# A nanobody at the surface of a Photobacterium zinc-binding protein

Our target was a zinc-binding domain-containing protein from Photobacterium, or possibly one domain of it: MSAVVNPYALTDKRLAQGMATGIFAITELGLEKKCTMCGDWYPFDDEFYQSYFIKAKNRHQVKAECKACCIERYRNHLRKKPQ

Our starting binder was this nanobody: QVQLQESGGGLVQAGGSLTLSCAVSGLISGLEGVGWFRQAPGKEREFVAAITWSDGSTYYTDSVKGRFTISRDNAKNTVFLQMNSLKPEDTAVYYCAAWQLSYDYTTGRREIKYYWGQGTQVTVSS

The site took in the target's N-terminal strand, a helix carrying D12, L15 and M19, the stretch from F24 to E28, and a patch around K34, C38 and W41. At the start, the binder's framework residues F37 and F47 lay against the helix, Y59 in CDR2 and W99 in CDR3 met target I26, and binder residues 109 to 112 reached the W41 patch.

Numbering runs sequentially along each chain and follows no antibody scheme. All the structures and outcomes here were computed, and none was measured. Each variant was made from the best design so far, the current lead, and compared with it.

## CDR2 beside target T27 and E28

We began in CDR2 with S57R, and in predicted binding the advantage went to the variant over the starting design. Serine had made no lasting contact with the target, whereas arginine formed a hydrogen bond to the backbone of target T27. Its length probably let it bridge a gap that serine could not. Nearby, binder Y59 settled against target A3 and V4, and binder F47 traded target L15 and I26 for M19. S57R was carried forward.

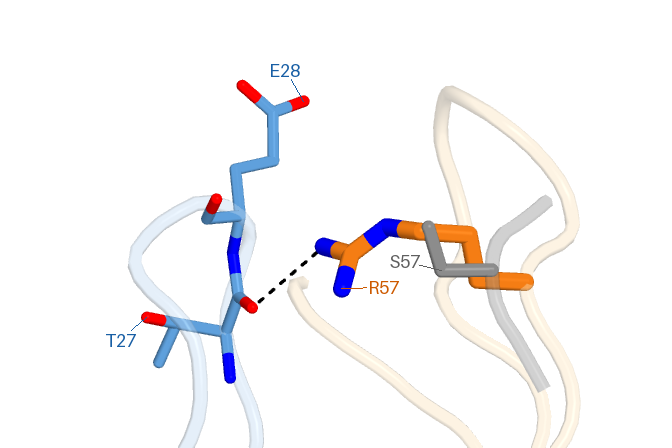
S57R is shown near target T27 and E28, with the old side chain gray, the new one orange and target residues blue. These views use one predicted model apiece and draw its polar contacts as dashes; only those that persist from model to model count as bonds in the text.

Next came G33A/A50P/D55T, with the first swap in CDR1 and the others in CDR2. This variant's predicted affinity rose far above the current lead's. Binder A33 just brushed target I26, and P50 rested against it where alanine had only grazed it. At position 55, aspartate had held no steady contact, but threonine hydrogen-bonded to target E28 through both backbone and side chain. Replacing a negative charge with a hydroxyl plausibly suited that glutamate.

The pose also shifted, and binder T52 and W53 joined in around target E28. Because the swaps arrived together, none can take the credit alone. All three entered the current lead.

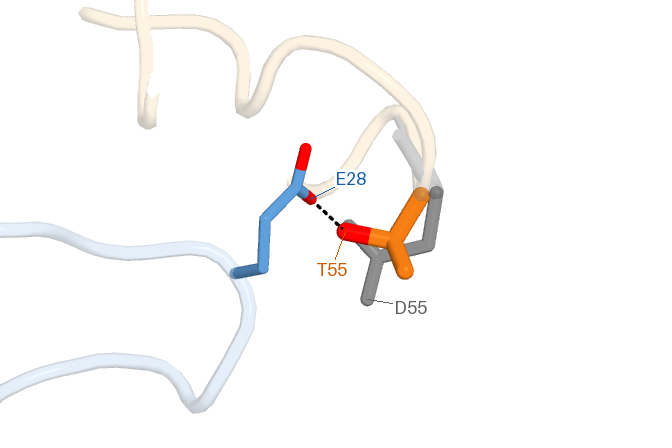
D55T is shown beside target E28, with the old binder laid onto the new pose.

## CDR3 contacts and the CDR2 backbone

For this binder, Y114M in CDR3 was predicted to be binding-neutral. Tyrosine had hydrogen-bonded to the backbone of target M19, and methionine made a packing contact with that residue instead. Binder F37 gained contact with the target helix, while Y59 lost its hold on target D12 and L15. The gains and losses may have cancelled, and the current lead kept Y114.

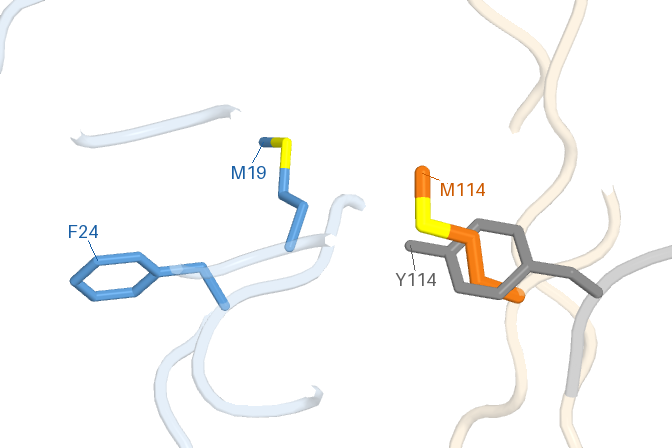
Y114M appears with target M19 and F24.

The computed binding call for R109F, also in CDR3, was a large loss. Arginine had lain along target C38 and G39 and hydrogen-bonded to the C38 backbone. Phenylalanine preserved the packing without the bond. That bond need not be the whole explanation, since a wholly nonpolar ring may simply have been a poor fit beside polar backbone groups. R109 stayed.

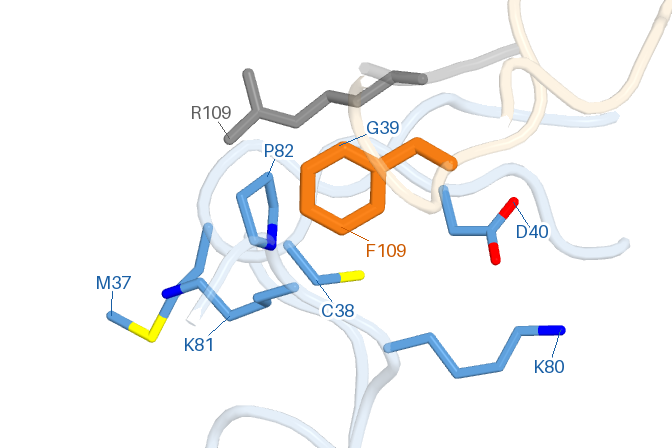
R109F is drawn with target M37 to D40 and K80 to P82.

The T52I/G56A/T58I change in CDR2 was predicted to hurt binding badly. In the current lead, binder T52 sat against target E28, G56 skimmed target S2, and T58 paired its backbone with target S2 and V4. The variant could not be placed reliably, so we had no new contacts to inspect. Extra bulk, lost hydroxyls or the loss of a flexible glycine could each have disturbed the loop. None of the swaps was kept.

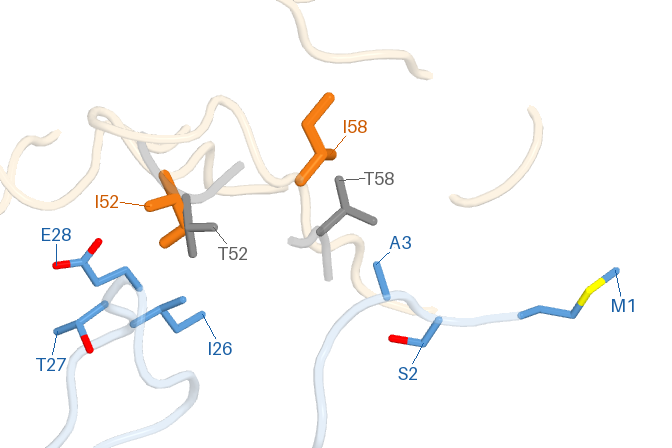
T58I and T52I are shown with target M1 to A3 and I26 to E28.

When L101E in CDR3 was set against the current lead, the predicted advantage went to the lead by a wide margin. Leucine had leaned on target W41, and glutamate found no stable partner. The backbone hydrogen bond from binder R110 to that tryptophan also disappeared. An indole ring offers a broad hydrophobic face, which probably suited leucine much better than a carboxylate that prefers water.

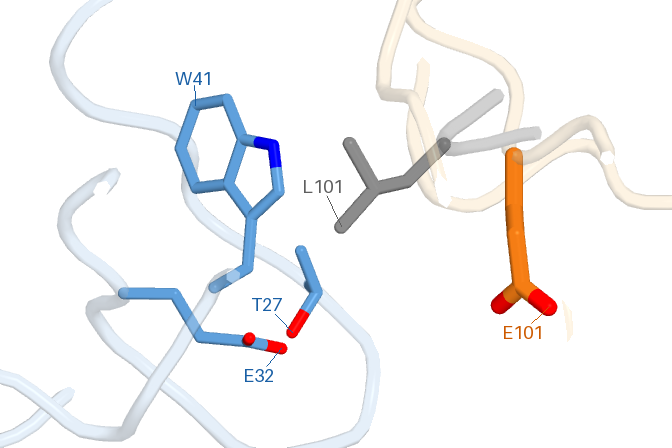
L101E appears among target T27, E32 and W41.

## CDR1 and CDR2 around target E28

L31P/S54G/Y114M put a swap in each CDR, and its modelled affinity sank below the current lead's. Binder position 31 lost a glancing contact with target E28. G54 kept the backbone hydrogen bond to that glutamate but lacked the one from serine's hydroxyl, and M114 again exchanged a hydrogen bond for packing at target M19. Y114M alone had been neutral, which cast suspicion on the other swaps without separating them. The variant was dropped.

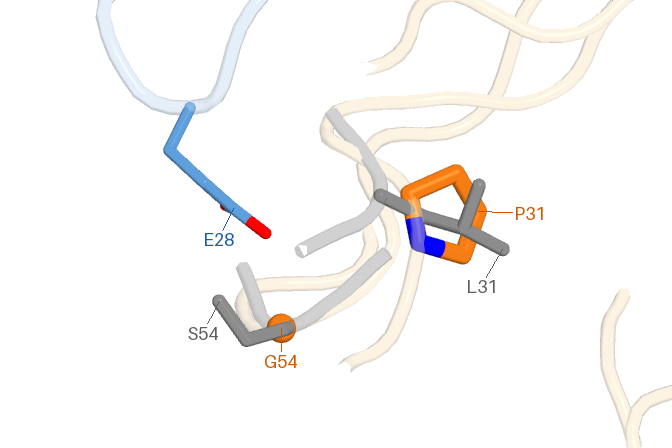
S54G and L31P are drawn with target E28.

On its own, L31P in CDR1 was predicted to hinder binding. Leucine and proline both only grazed target E28, and no contact was lost, so the contacts did not explain the result. Proline restricts the backbone and may have altered the loop's preferred shape. This swap could therefore have contributed to the previous loss, and leucine stayed.

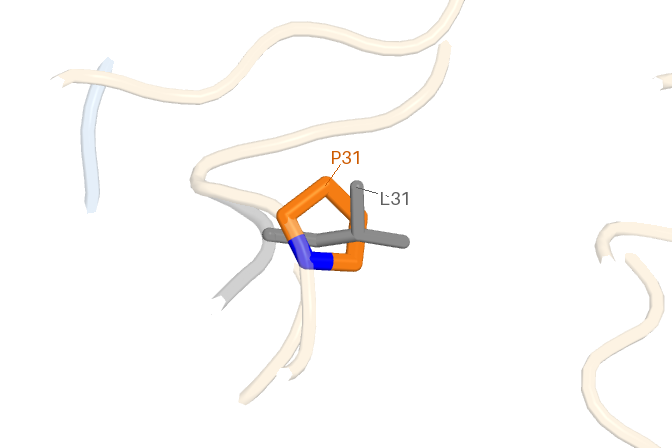
L31P is shown with no target residue close enough to draw.

The computed binding call for W53H in CDR2 was no change. Tryptophan and histidine both hydrogen-bonded to target E28 through the binder's backbone. A main-chain bond can survive a change of side chain, which was probably why the smaller ring was tolerated. The current lead retained W53.

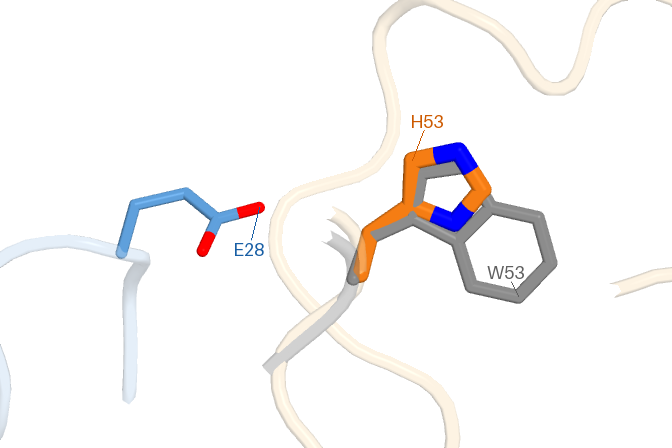
W53H appears beside target E28.

One position earlier, the T52Y change severely hurt predicted binding. Threonine had nestled against target E28, but with tyrosine no dependable pose emerged. Isoleucine at this position had also been part of a large loss. Both results fit the idea of a tight space that needed a small side chain, although only tyrosine was tested alone. T52 stayed.

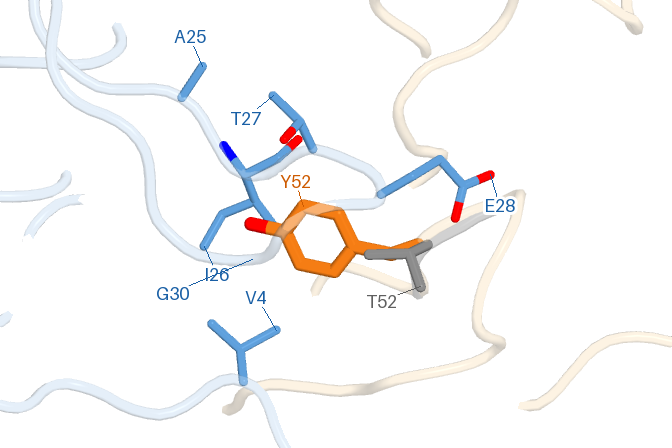
T52Y is overlaid on the earlier design's pose, near target V4, A25 to E28 and G30.

## The target's W41 patch and N-terminal strand

Between R110M in CDR3 and the current lead, predicted binding strongly favored the lead. Binder R110 had rested on target W41 and hydrogen-bonded to it through its own backbone. The methionine variant had no convincing placement. Arginine's flat, positively charged end can interact well with an aromatic ring, and methionine's flexible nonpolar chain was apparently no substitute.

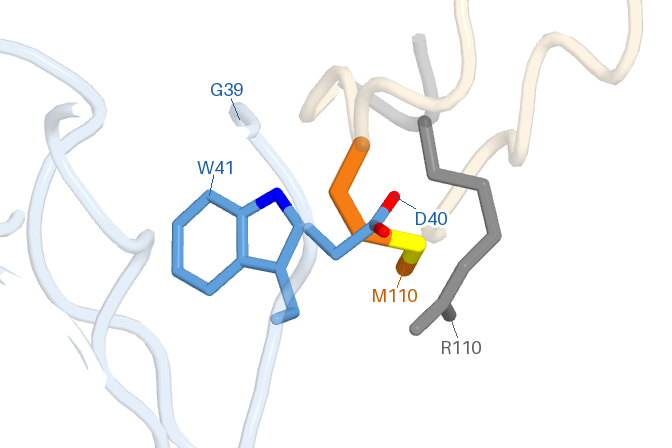
R110M is overlaid on the earlier design's pose, with target G39, D40 and W41.

At the same position, the R110D variant's expected affinity fell far below the current lead's, and again the pose was uncertain. Aspartate is short and would cover little of target W41. It would also bring a negative charge near target E32 and D40. Either effect might have mattered, though the methionine result suggested that losing arginine was costly even without repulsion.

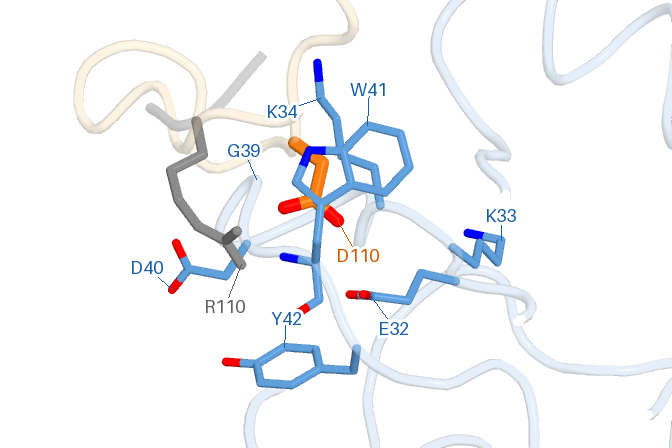
R110D is laid onto the earlier design's pose, among target E32 to K34 and G39 to Y42.

For this binder, L31K/R57K/T58G, spanning CDR1 and CDR2, was computed to hinder binding greatly. In the current lead, binder L31 lay at the edge of target E28, R57 now rested on target S2, and T58 paired with the target's N-terminal strand. The variant gave no trustworthy pose. Glycine can still make backbone hydrogen bonds, but it favors a strand less than threonine does, so the pairing may have loosened. Either lysine could also have been responsible, and the set was discarded.

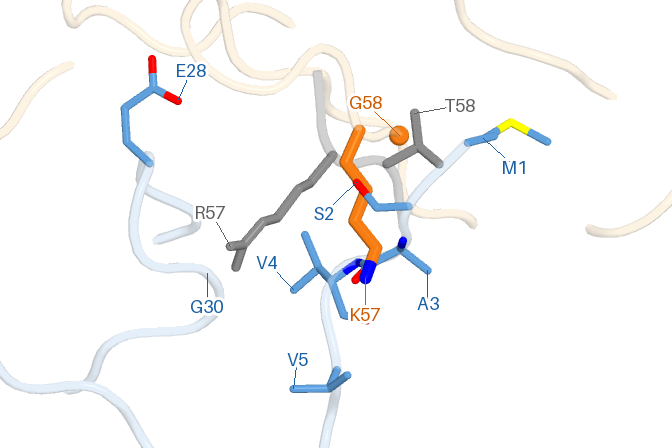
R57K and T58G are laid onto the earlier design's pose, with target M1 to V5, E28 and G30.

Back in CDR3, the predicted binding call for L101V/R110W/E111V was a heavy loss. Binder L101 and R110 had both lain against target W41, while E111 formed a salt bridge with target K34. The variant could not be positioned with confidence. Valine has less reach than leucine and cannot replace glutamate's charge, and tryptophan lacks arginine's, so several causes were plausible. The current lead stood.

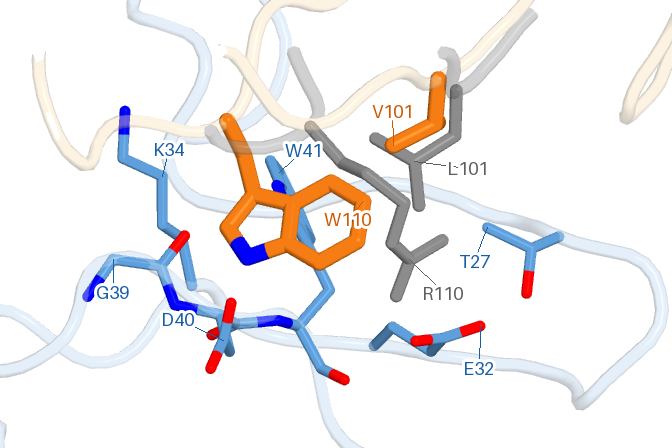
R110W and L101V are overlaid on the earlier design's pose, near target T27, E32, K34 and G39 to W41.

The E111K change, alone in CDR3, hurt modelled binding. The salt bridge to target K34 vanished, and the new lysine made no consistent contact. Nothing else changed among the contacts, so the simplest reading was that an attractive charge pair had been lost. E111 was retained.

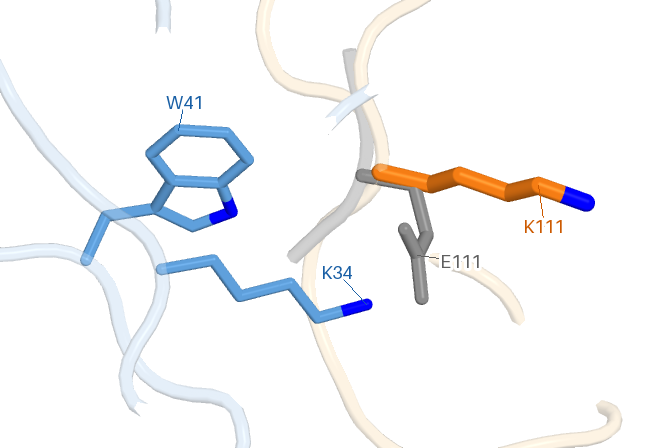
E111K appears with target K34 and W41.

For A33S/L101F/R110W, in CDR1 and CDR3, the predicted advantage lay overwhelmingly with the current lead. Binder A33 had only lightly touched target I26, while the other swaps put large rings at positions that had met target W41. No reliable pose was found. Crowding was one possibility, but every variant that removed R110 had fared very poorly, so we could not judge A33S or L101F separately.

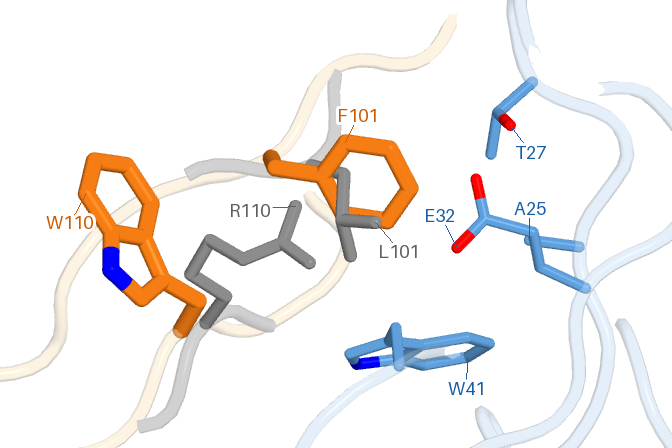
R110W and L101F are laid onto the earlier design's pose, with target A25, T27, E32 and W41.

With R109Y in CDR3, predicted affinity stayed about level with the current lead's. Tyrosine lay against target C38 and G39 without arginine's hydrogen bond to the C38 backbone. Phenylalanine had made the same contacts and done far worse, so the contacts did not explain the difference, and that bond was evidently dispensable. Perhaps tyrosine's hydroxyl suited a partly exposed position. The current lead kept R109.

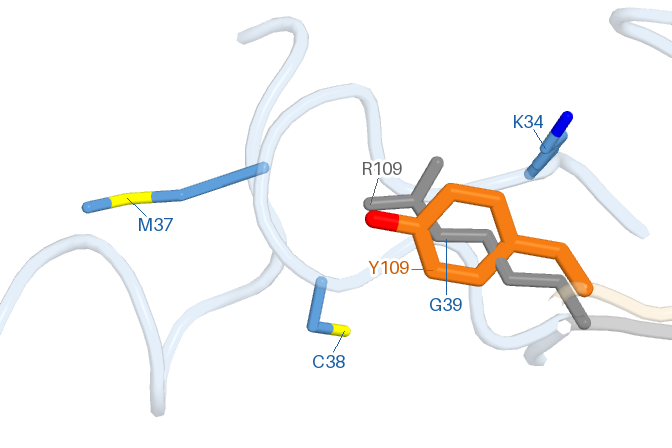
R109Y is drawn with target K34, M37, C38 and G39.

## The whole interface

The best design overall carried G33A/A50P/D55T/S57R. Its predicted binding was far better than the starting design's, and its interface was modelled with moderate confidence.

Its sequence was: QVQLQESGGGLVQAGGSLTLSCAVSGLISGLEAVGWFRQAPGKEREFVAPITWSTGRTYYTDSVKGRFTISRDNAKNTVFLQMNSLKPEDTAVYYCAAWQLSYDYTTGRREIKYYWGQGTQVTVSS

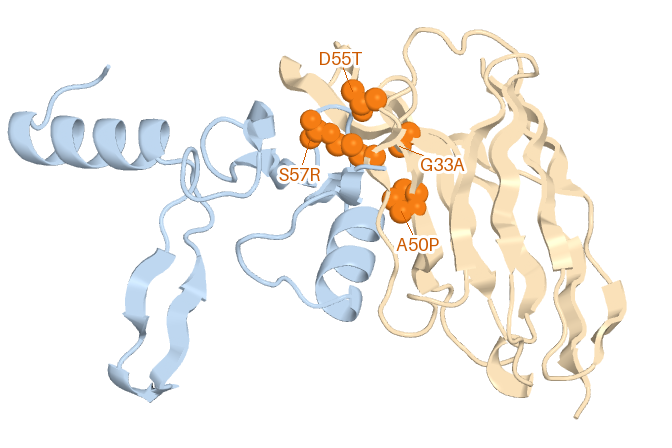
The whole final complex is shown with the target pale blue, the binder pale orange and side chains that differ from the start as orange spheres.

So what did this target want from a binder? Around target E28, the predictions favored small, uncharged polar side chains in CDR2, with T52 packing and S54 and T55 offering hydrogen bonds. Position 53 bonded through its backbone and accepted histidine. Arginine was favored over serine at 57, while A33 and P50, near target I26, were supported only as a set with T55. Binder T58 paired with the target's N-terminal strand, and the aromatic F47, Y59 and W99 covered target L15 and M19, though these aromatics were never varied.

In CDR3, the predictions favored hydrophobic L101 and long, positive R110 against target W41, with acidic E111 opposite target K34. Position 109 accepted arginine or tyrosine, both large with a polar tip, and position 114 accepted tyrosine or methionine.

They argued against proline at binder position 31, bulk at 52, a negative charge at 101, phenylalanine at 109, a positive charge at 111, and every replacement tried for R110.